A two-helix minibinder on a helical face of a FlgN family protein

The surface covered here is a long face formed by several helices of the target. Most of it is greasy, lined with leucine, isoleucine, valine, methionine and alanine. Charged residues are scattered through it and around it, both acidic and basic, along with a histidine that offers a flat ring as well as polar atoms. A binder therefore has to bury apolar side chains while respecting the charges nearby.

The target is a FlgN family protein from Dethiosulfovibrio, possibly one domain of it. Every structure and binding effect described here was computed, and none was measured.

Target sequence: MWSSEIVGVIERQTEAIHRVLSVVVKQREALKEGRLELLKDLLKDMDQAHQEAITAESMRIQVVNKIAESRKCSPTLNELAASGTLEESEAMLKAGKALRAAVESARSEMALLNSLVEENKALNDMLIDEWRRLGGNQSLSSLDLKG

Starting binder sequence: MSKLVKKLLKVIEAYKEFLKALVELLMSFLDDDEDDEETEEAIEDLEKAFEAFSESLEELEEEEKKQ

Computed backbone of the complex, before any changes:
């Protein structure tokens, strides 16, 4: 049941992306609140989400490539759907629609997180530059400080 | 503290780059982008991003031990 295998790996990846998104949302919220302790607590969740996502993607690539080769079509959703019966095509395209929605949500969350990370990096860089200008990484004497 | 914050932000950036690589691979599958060479490059990028995340996480854990 080749189309069921395609649907299965698509659904698994959709679930993996939802889990990634759950972590990203928590990270974004923790960063906005300045809760570094919470960001550290999310490390295990981040590691698990990464491992699950790469495992799911490796399986998707393997299954899709094997079936596309057998069916003599390109390893893409639309080509696989075109090679199946109406029922097989509808099932695969429905699963693909859910995956696409998850991917678009991931893009939105990445953009929000990227914006927050860049803001925090700029603030950190400004503080580090100010300390360097005042001699913070070298021996200091009271005569070297203005003020 | 400043080193710990930098390492944490580095882990988050690595996570973001991993997700970006994953999204690119999935959009190739969903949008009929059929260039086999680009697909192989995207797989390599995903693997590199995962390795960078793992390395960044190890660096963060080592920095925490110094606190």
């Amino acid at each position: 049941m080749w189309s069921s295998e395609i649907v299965g790996v698509i659904e698994r990846q959709t679930e993996a992306i939802h889990r990634v998104l759950s972590v990203v949302v928590k990270q974004r919220e923790a960063l906005k609140e300045g809760r570094l302790e919470l960001l550290k607590d999310l490390l295990k969740d981040m590691d698990q989400a990464h491992q699950e996502a790469i495992t799911a993607e490796s399986m998707r690539i393997q299954v899709v490539n094997k079936i596309a080769e057998s069916r003599k079509c390109s390893p893409t959703l639309n080509e696989l759907a075109a090679s199946g019966t109406l029922e097989e095509s509808e099932a695969m395209l429905k699963a693909g629609k859910a995956l696409r929605a998850a991917v678009e949500s991931a893009r939105s969350e990445m953009a929000l997180l990227n914006s927050l990370v860049e803001e925090n990096k700029a603030l950190n860089d400004m503080l580090i530059d100010e300390w360097r200008r005042l001699g913070g990484n070298q021996s200091l004497s009271s005569l070297d400080l203005k003020g | 503290m400043s080193k710990l914050v930098k390492k944490l932000l580095k882990v988050i950036e690595a996570y973001k780059e991993f997700l970006k690589a994953l999204v690119e691979l999935l959009m190739s599958f969903l949008d009929d982008d059929e260039d086999d060479e680009e697909t192989e490059e995207a797989i390599e990028d995903l693997e590199k991003a995962f390795e960078a995340f793992s390395e960044s996480l190890e660096e963060l854990e080592e920095e925490e031990k110094k606190q």

In the starting model, the binder's first helix supplied most of the contacts. Its Leu8, Ile12, Tyr15, Leu19, Leu26 and Phe29 ran along the target face, while Phe50, Phe53, Leu57 and Leu60 of the second helix covered the region around the target's Leu43 to Ile54. Each candidate below was compared with the baseline, meaning the best design so far.

The first candidate carried the change Leu26 to Ile, in the first helix. Predicted binding was about the same, and the baseline stayed. Leu26 had packed against the target's Gln13, Ile17, Glu57, Arg60, Leu99 and Val103; Ile26 kept all of these but Glu57 and Arg60. The two side chains are equally greasy and similar in size, which may be why the swap cost little.

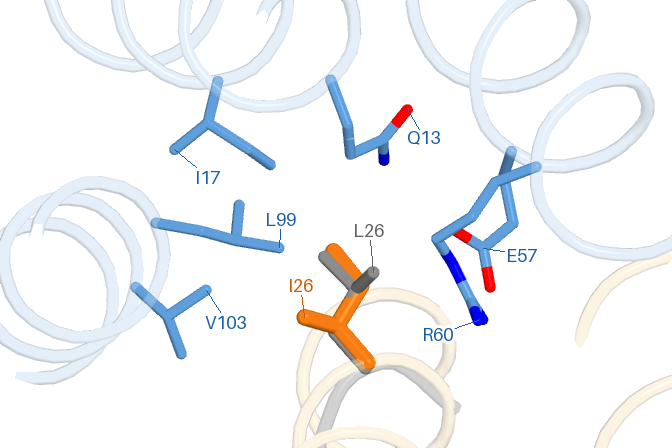
Leu26 to Ile, in orange over the old side chain in gray, with target residues Gln13, Ile17, Glu57, Arg60, Leu99 and Val103 in blue. Each close-up shows one of several predicted models, with close polar atoms joined by dashes; only those that persist from model to model count as bonds in the text.

Next came Leu22 to Asp, one turn earlier on the same helix. Predicted binding was weaker, so the change was dropped. Leu22 had rested on the target's Glu57, and Asp22 put a second negative charge beside it. Repulsion is a likely reason. The modelled pose also shifted, and binder Lys16 lost its hydrogen bond to target Asn114.

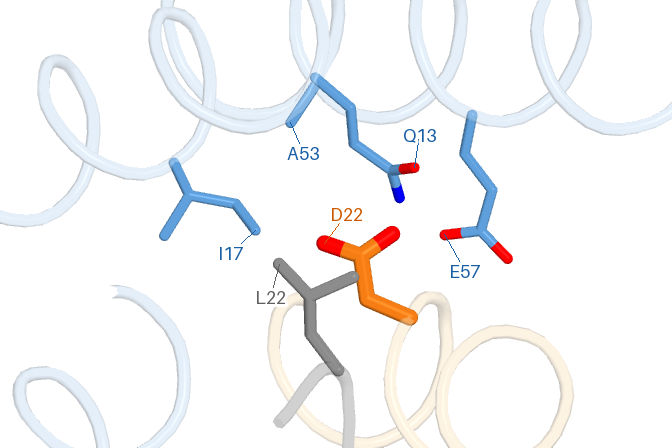
Leu22 to Asp, with target residues Gln13, Ile17, Ala53 and Glu57.

The next candidate changed Phe18 to Leu, in the first helix. It was predicted to bind about as well as the baseline, which was kept. Phe18 had packed on the target's His50, Ala53 and Ile54, whereas Leu18 held only His50. Leucine is smaller but still apolar, and that may have been enough here.

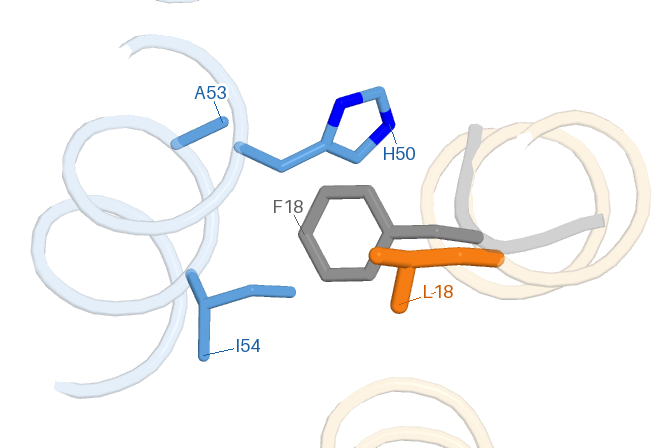
Phe18 to Leu, with target residues His50, Ala53 and Ile54.

Val5 to Ser, near the start of the first helix, followed. No real difference in binding was predicted, and the baseline stood. Val5 had touched only the target's Asn124, and Ser5 made no steady contact at all. With so little there to lose, a neutral result is unsurprising.

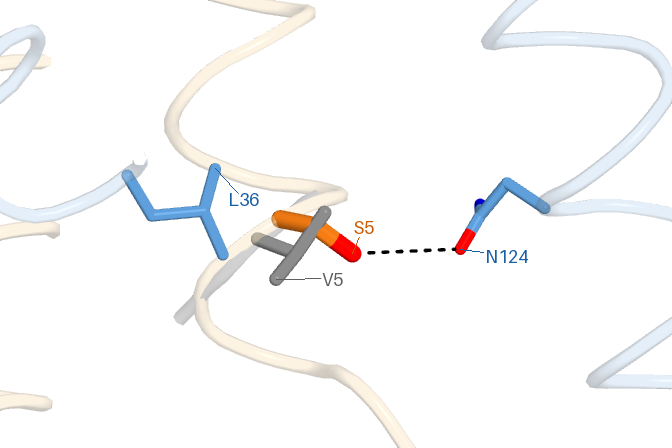
Val5 to Ser, with target residues Leu36 and Asn124.

Lys16 to Glu reversed a charge in the first helix. Predicted binding hardly moved, and the change was not carried forward. Lys16 had packed on and hydrogen-bonded to the target's Asn114; Glu16 did both and also packed on Met110. Asparagine is polar but uncharged, so it can plausibly pair with either side chain.

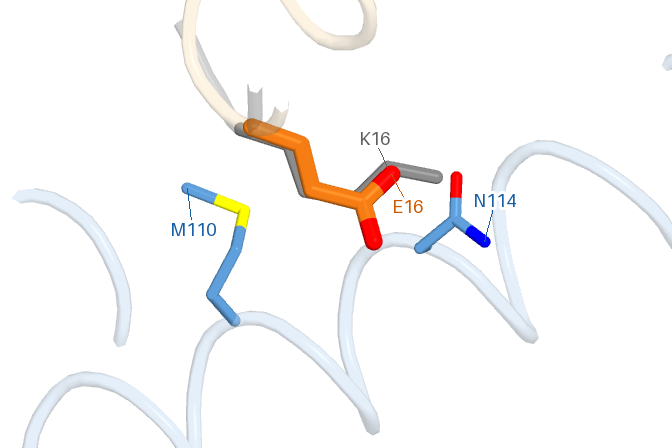
Lys16 to Glu, with target residues Met110 and Asn114.

Attention then moved to the second helix, with Phe53 to Val. The prediction was again level with the baseline, which remained in place. Phe53 had packed on the target's Met46, Asp47 and His50, while the smaller Val53 kept only His50. Binder Tyr15 gained a side-chain hydrogen bond to the backbone of Asp47, which may have offset part of the loss.

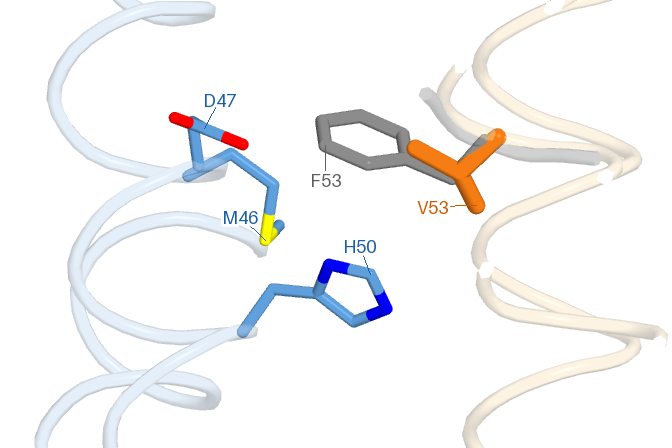
Phe53 to Val, with target residues Met46, Asp47 and His50.

Two changes came together in the next candidate: Glu13 to Gly in the first helix and Ile43 to Val in the second. The pair left predicted binding about the same, and neither was kept. Glu13 had formed a salt bridge with the target's Lys121 but sat close to the like-charged Glu118, so its attraction and repulsion may have largely cancelled. Gly13 made no steady contact, and Val43 only grazed Ile61, where Ile43 had packed.

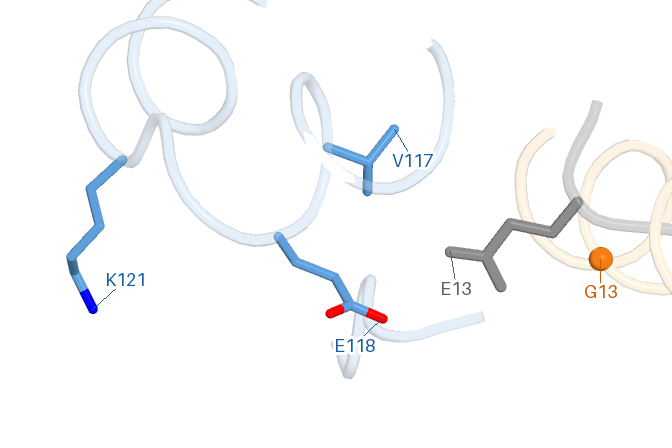
Glu13 to Gly, with target residues Val117, Glu118 and Lys121.

Another pair followed, Tyr15 to Asn and Leu25 to Gln, both in the first helix. Predicted binding was essentially unchanged, and the baseline stayed. Tyr15 had packed on the target's Val24, Met46 and His50, with a side-chain hydrogen bond to the backbone of Val20. Asn15 lost Val24 but hydrogen-bonded to Gln27 and His50. Gln25 replaced Leu25's packing on Glu57 with a hydrogen bond. New polar contacts may have balanced lost apolar ones.

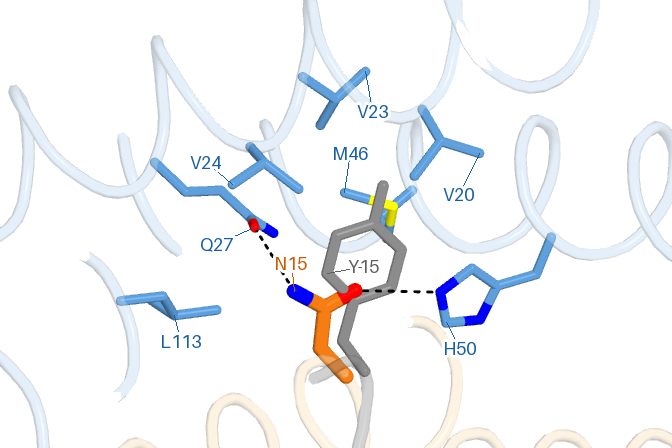
Tyr15 to Asn, with target residues Val20, Val23, Val24, Gln27, Met46, His50 and Leu113.

The next candidate combined Leu9 to Phe and Leu30 to Phe, toward opposite ends of the first helix. Predicted binding was stronger, and both changes entered the baseline. Leu9 had made only slight contact with the target's Lys121, while Phe9 packed on Leu31. Phe30 kept Gly96, Leu99 and Arg100 and added Leu77, although the backbone hydrogen bond to Arg100 was lost. Larger apolar rings probably covered more of the greasy surface, but the two effects cannot be separated.

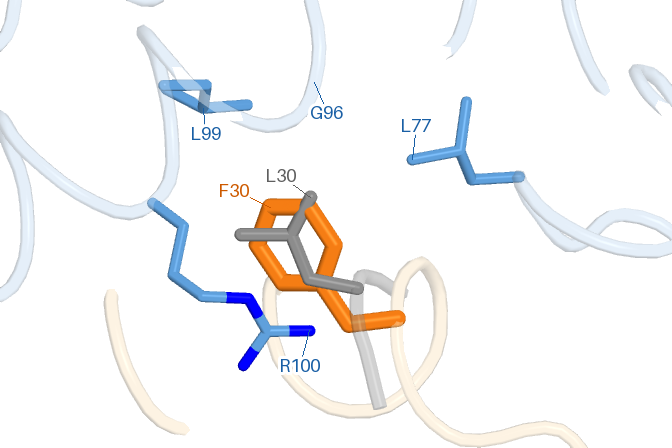
Leu30 to Phe, with target residues Leu77, Gly96, Leu99 and Arg100.

On this new baseline, Phe53 was changed to Asp. The change was expected to hurt badly, and it was rejected. Phe53 had packed on the target's Met46, Asp47 and His50. With Asp53 the prediction could not place the binder reliably, so there were no contacts to interpret. A negative charge in place of an apolar ring, close to the target's own Asp47, is a plausible cause.

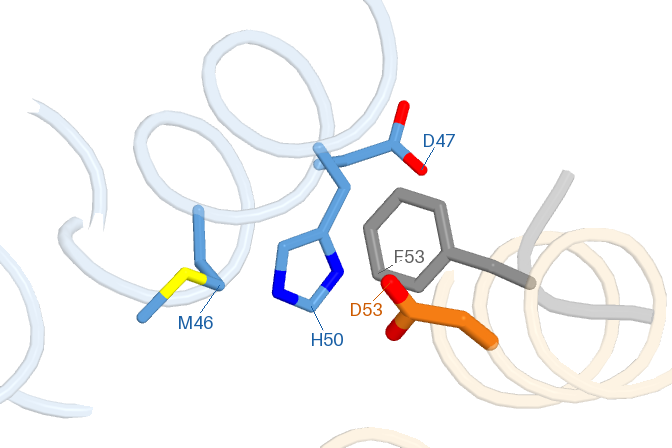
Phe53 to Asp, with target residues Met46, Asp47 and His50.

Phe18 to His was then paired with Leu57 to Phe, one change in each helix. Predicted binding was much weaker, and the baseline was retained. His18 gained a hydrogen bond to the target's His50 but lost Ala53, while Phe57 held Leu43 and lost Asp47. Histidine's polar ring may suit Ala53 and Ile54 poorly, though the pairing leaves the blame unassigned.

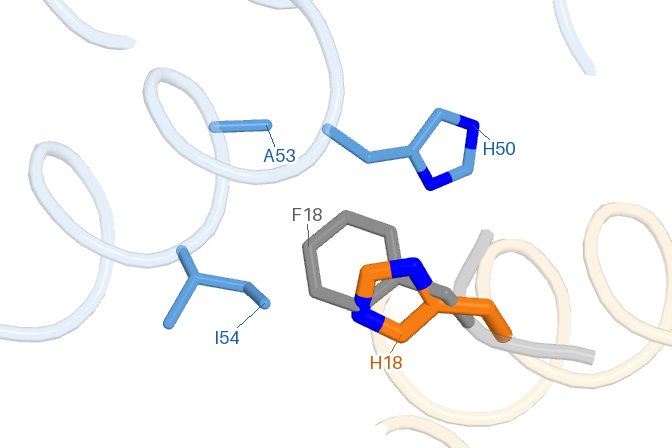
Phe18 to His, with target residues His50, Ala53 and Ile54.

Tyr15 to Phe came next, removing a single hydroxyl group. Predicted binding was far stronger, and Phe15 joined the baseline. In the model just before this change, Tyr15 packed on the target's Val20, Val24, Met46 and His50; Phe15 kept all four and added Val23. The likely reason is that a fully apolar ring fits this mostly apolar patch without having to bury a hydroxyl.

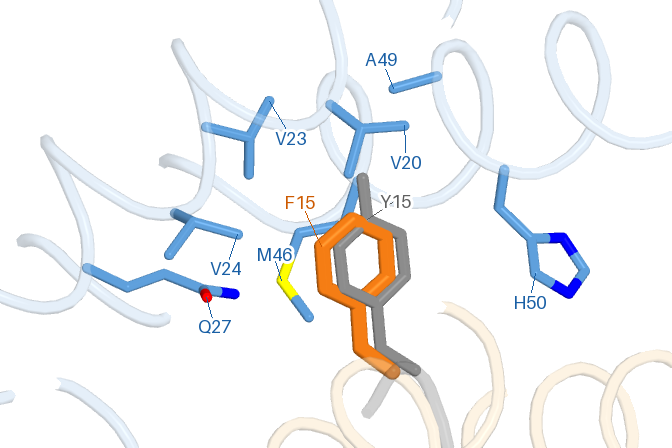
Tyr15 to Phe, with target residues Val20, Val23, Val24, Gln27, Met46, Ala49 and His50.

The reverse kind of swap, Phe53 to Tyr, was made in the second helix. Predicted binding was weaker, and the change was left out. Tyr53 gained a side-chain hydrogen bond to the backbone of the target's Asp47 and still packed on His50, but it no longer packed on Met46. The added polar group apparently did not repay that loss.

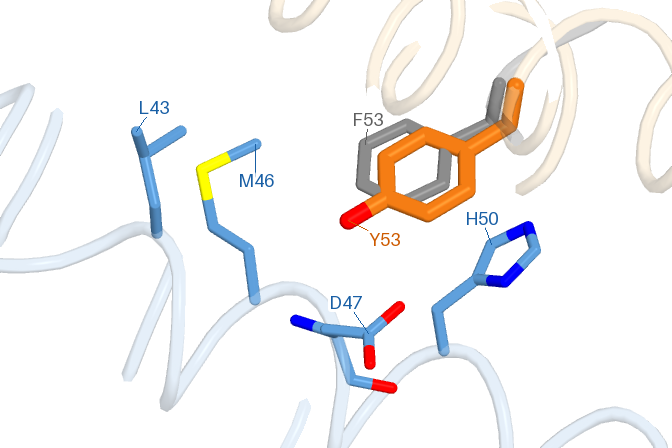
Phe53 to Tyr, with target residues Leu43, Met46, Asp47 and His50.

Lys20 to Glu, in the first helix, was next. Predicted binding stayed about level, so the baseline was unchanged. Lys20 had packed only on the target's Met110, and Glu20 made no steady contact. A single contact of this kind probably contributed little.

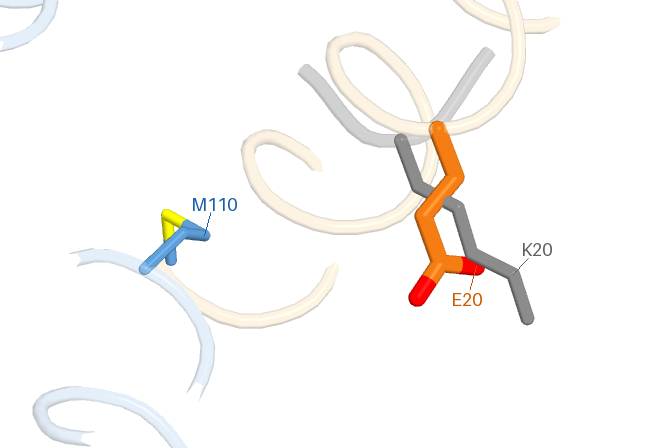
Lys20 to Glu, with target residue Met110.

Val5 to Thr and Lys16 to Leu were combined in the next candidate. Together they made no clear difference to predicted binding, and neither was adopted. Thr5 only brushed the target's Leu36, on which Val5 had packed. Leu16 added Leu113 to Met110 and Asn114 but gave up the hydrogen bond to Asn114. At position 16, apolar gain and polar loss may have roughly balanced.

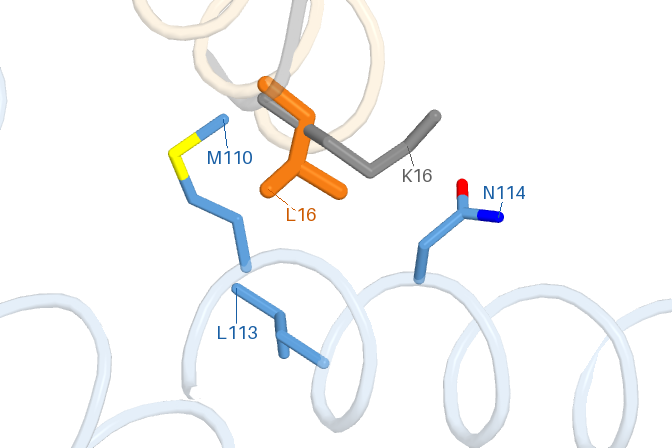
Lys16 to Leu, with target residues Met110, Leu113 and Asn114.

Leu60 to Met, late in the second helix, followed. It was predicted to weaken binding, and Leu60 was kept. Met60 still packed on the target's Leu43 and even added Lys40, so its own contacts do not explain the result. Elsewhere, binder Ile43 lost its packing on Ile61, and the backbone of Phe50 lost its hydrogen bond to His50.

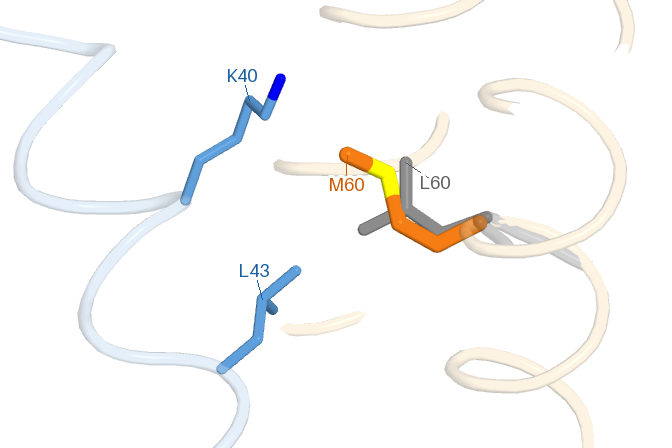
Leu60 to Met, with target residues Lys40 and Leu43.

Val5 to Thr was then tried alone. Predicted binding was again about the same, and the baseline held. Thr5 made only light contact with the target's Leu36, much as it had in the pair. This edge position seems to ask little of its side chain.

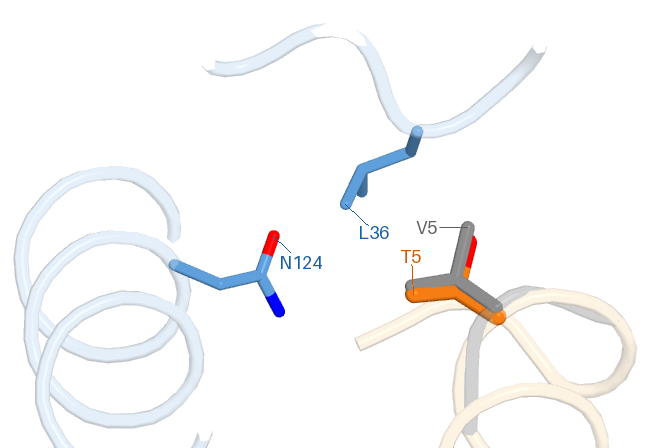
Val5 to Thr, with target residues Leu36 and Asn124.

Leu25 to Ile and Phe53 to Leu formed the next pair. Predicted binding was much weaker, and both were discarded. Ile25 kept the target's Glu57 and added Ile61, whereas Leu53 kept only His50, losing Met46 and Asp47. Binder Leu26 also lost Glu57 and Arg60. Less apolar coverage may have contributed, but the candidate does not show which change did the harm.

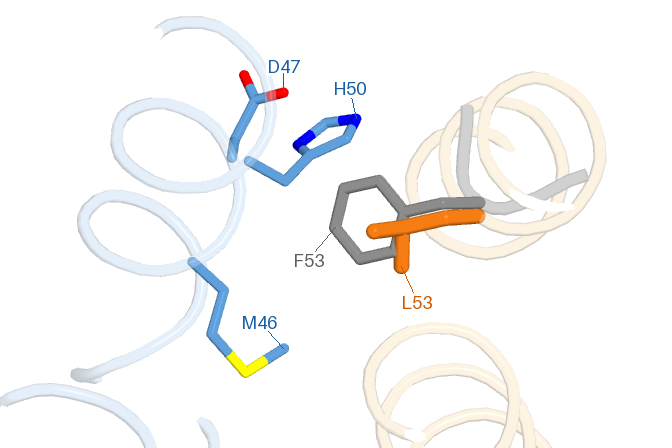
Phe53 to Leu, with target residues Met46, Asp47 and His50.

The last candidate changed Phe18 to Tyr. Predicted binding was far weaker, and Phe18 stayed. Tyr18 kept the target's His50 but lost both Ala53 and Ile54. The extra hydroxyl probably suits these small, apolar neighbours badly.

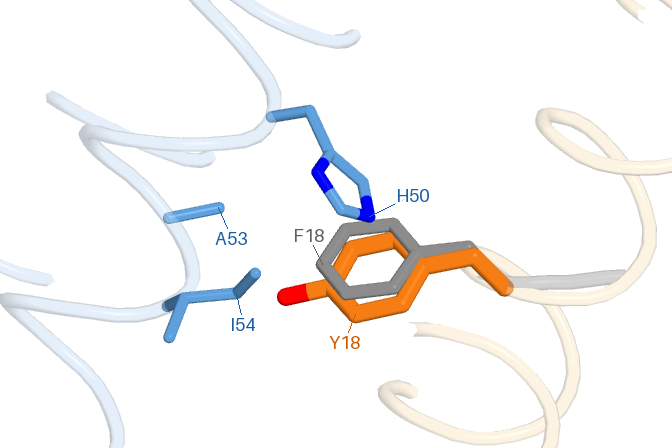
Phe18 to Tyr, with target residues His50, Ala53 and Ile54.

The best design overall was therefore the one that gained Phe15, which also carried Phe9 and Phe30. Its predicted binding was far stronger than that of the start, and its modelled interface was confident.

Final binder sequence: MSKLVKKLFKVIEAFKEFLKALVELLMSFFDDDEDDEETEEAIEDLEKAFEAFSESLEELEEEEKKQ

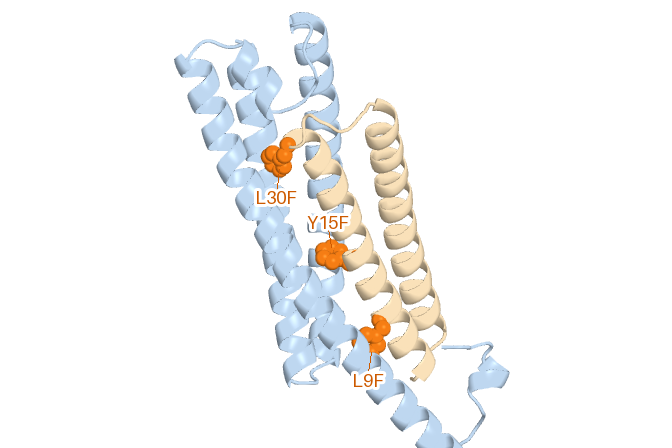
The whole final complex, with the target in pale blue, the binder in pale orange, and the side chains that differ from the start as orange spheres.

What the predictions favor for this target is an apolar core with aromatic rings at a few key places. Position 15 has the clearest case: phenylalanine among the target's Val20, Val23, Val24, Met46 and His50, without tyrosine's hydroxyl. Phenylalanine at 9 and 30 is also favored, but only as a pair.

Positions 18 and 53, which meet the target around Met46 to Ile54, favor apolar side chains. Tyrosine was predicted to hurt at both, and aspartate at 53 was worse still. Smaller apolar residues were tolerated at each in the original baseline; leucine at 53 later appeared in a much weaker candidate, but alongside another change. Leucine is preferred at 60 over methionine, for reasons the contacts leave open.

Position 22 should stay free of acidic side chains because it faces the target's Glu57. Position 26 accepts either leucine or isoleucine. Positions 5, 16 and 20 look permissive, so they are better places to adjust other properties than to seek large gains. The main things to avoid are negative charge beside the target's Glu57 or Asp47, and hydroxyls added to rings that already pack well.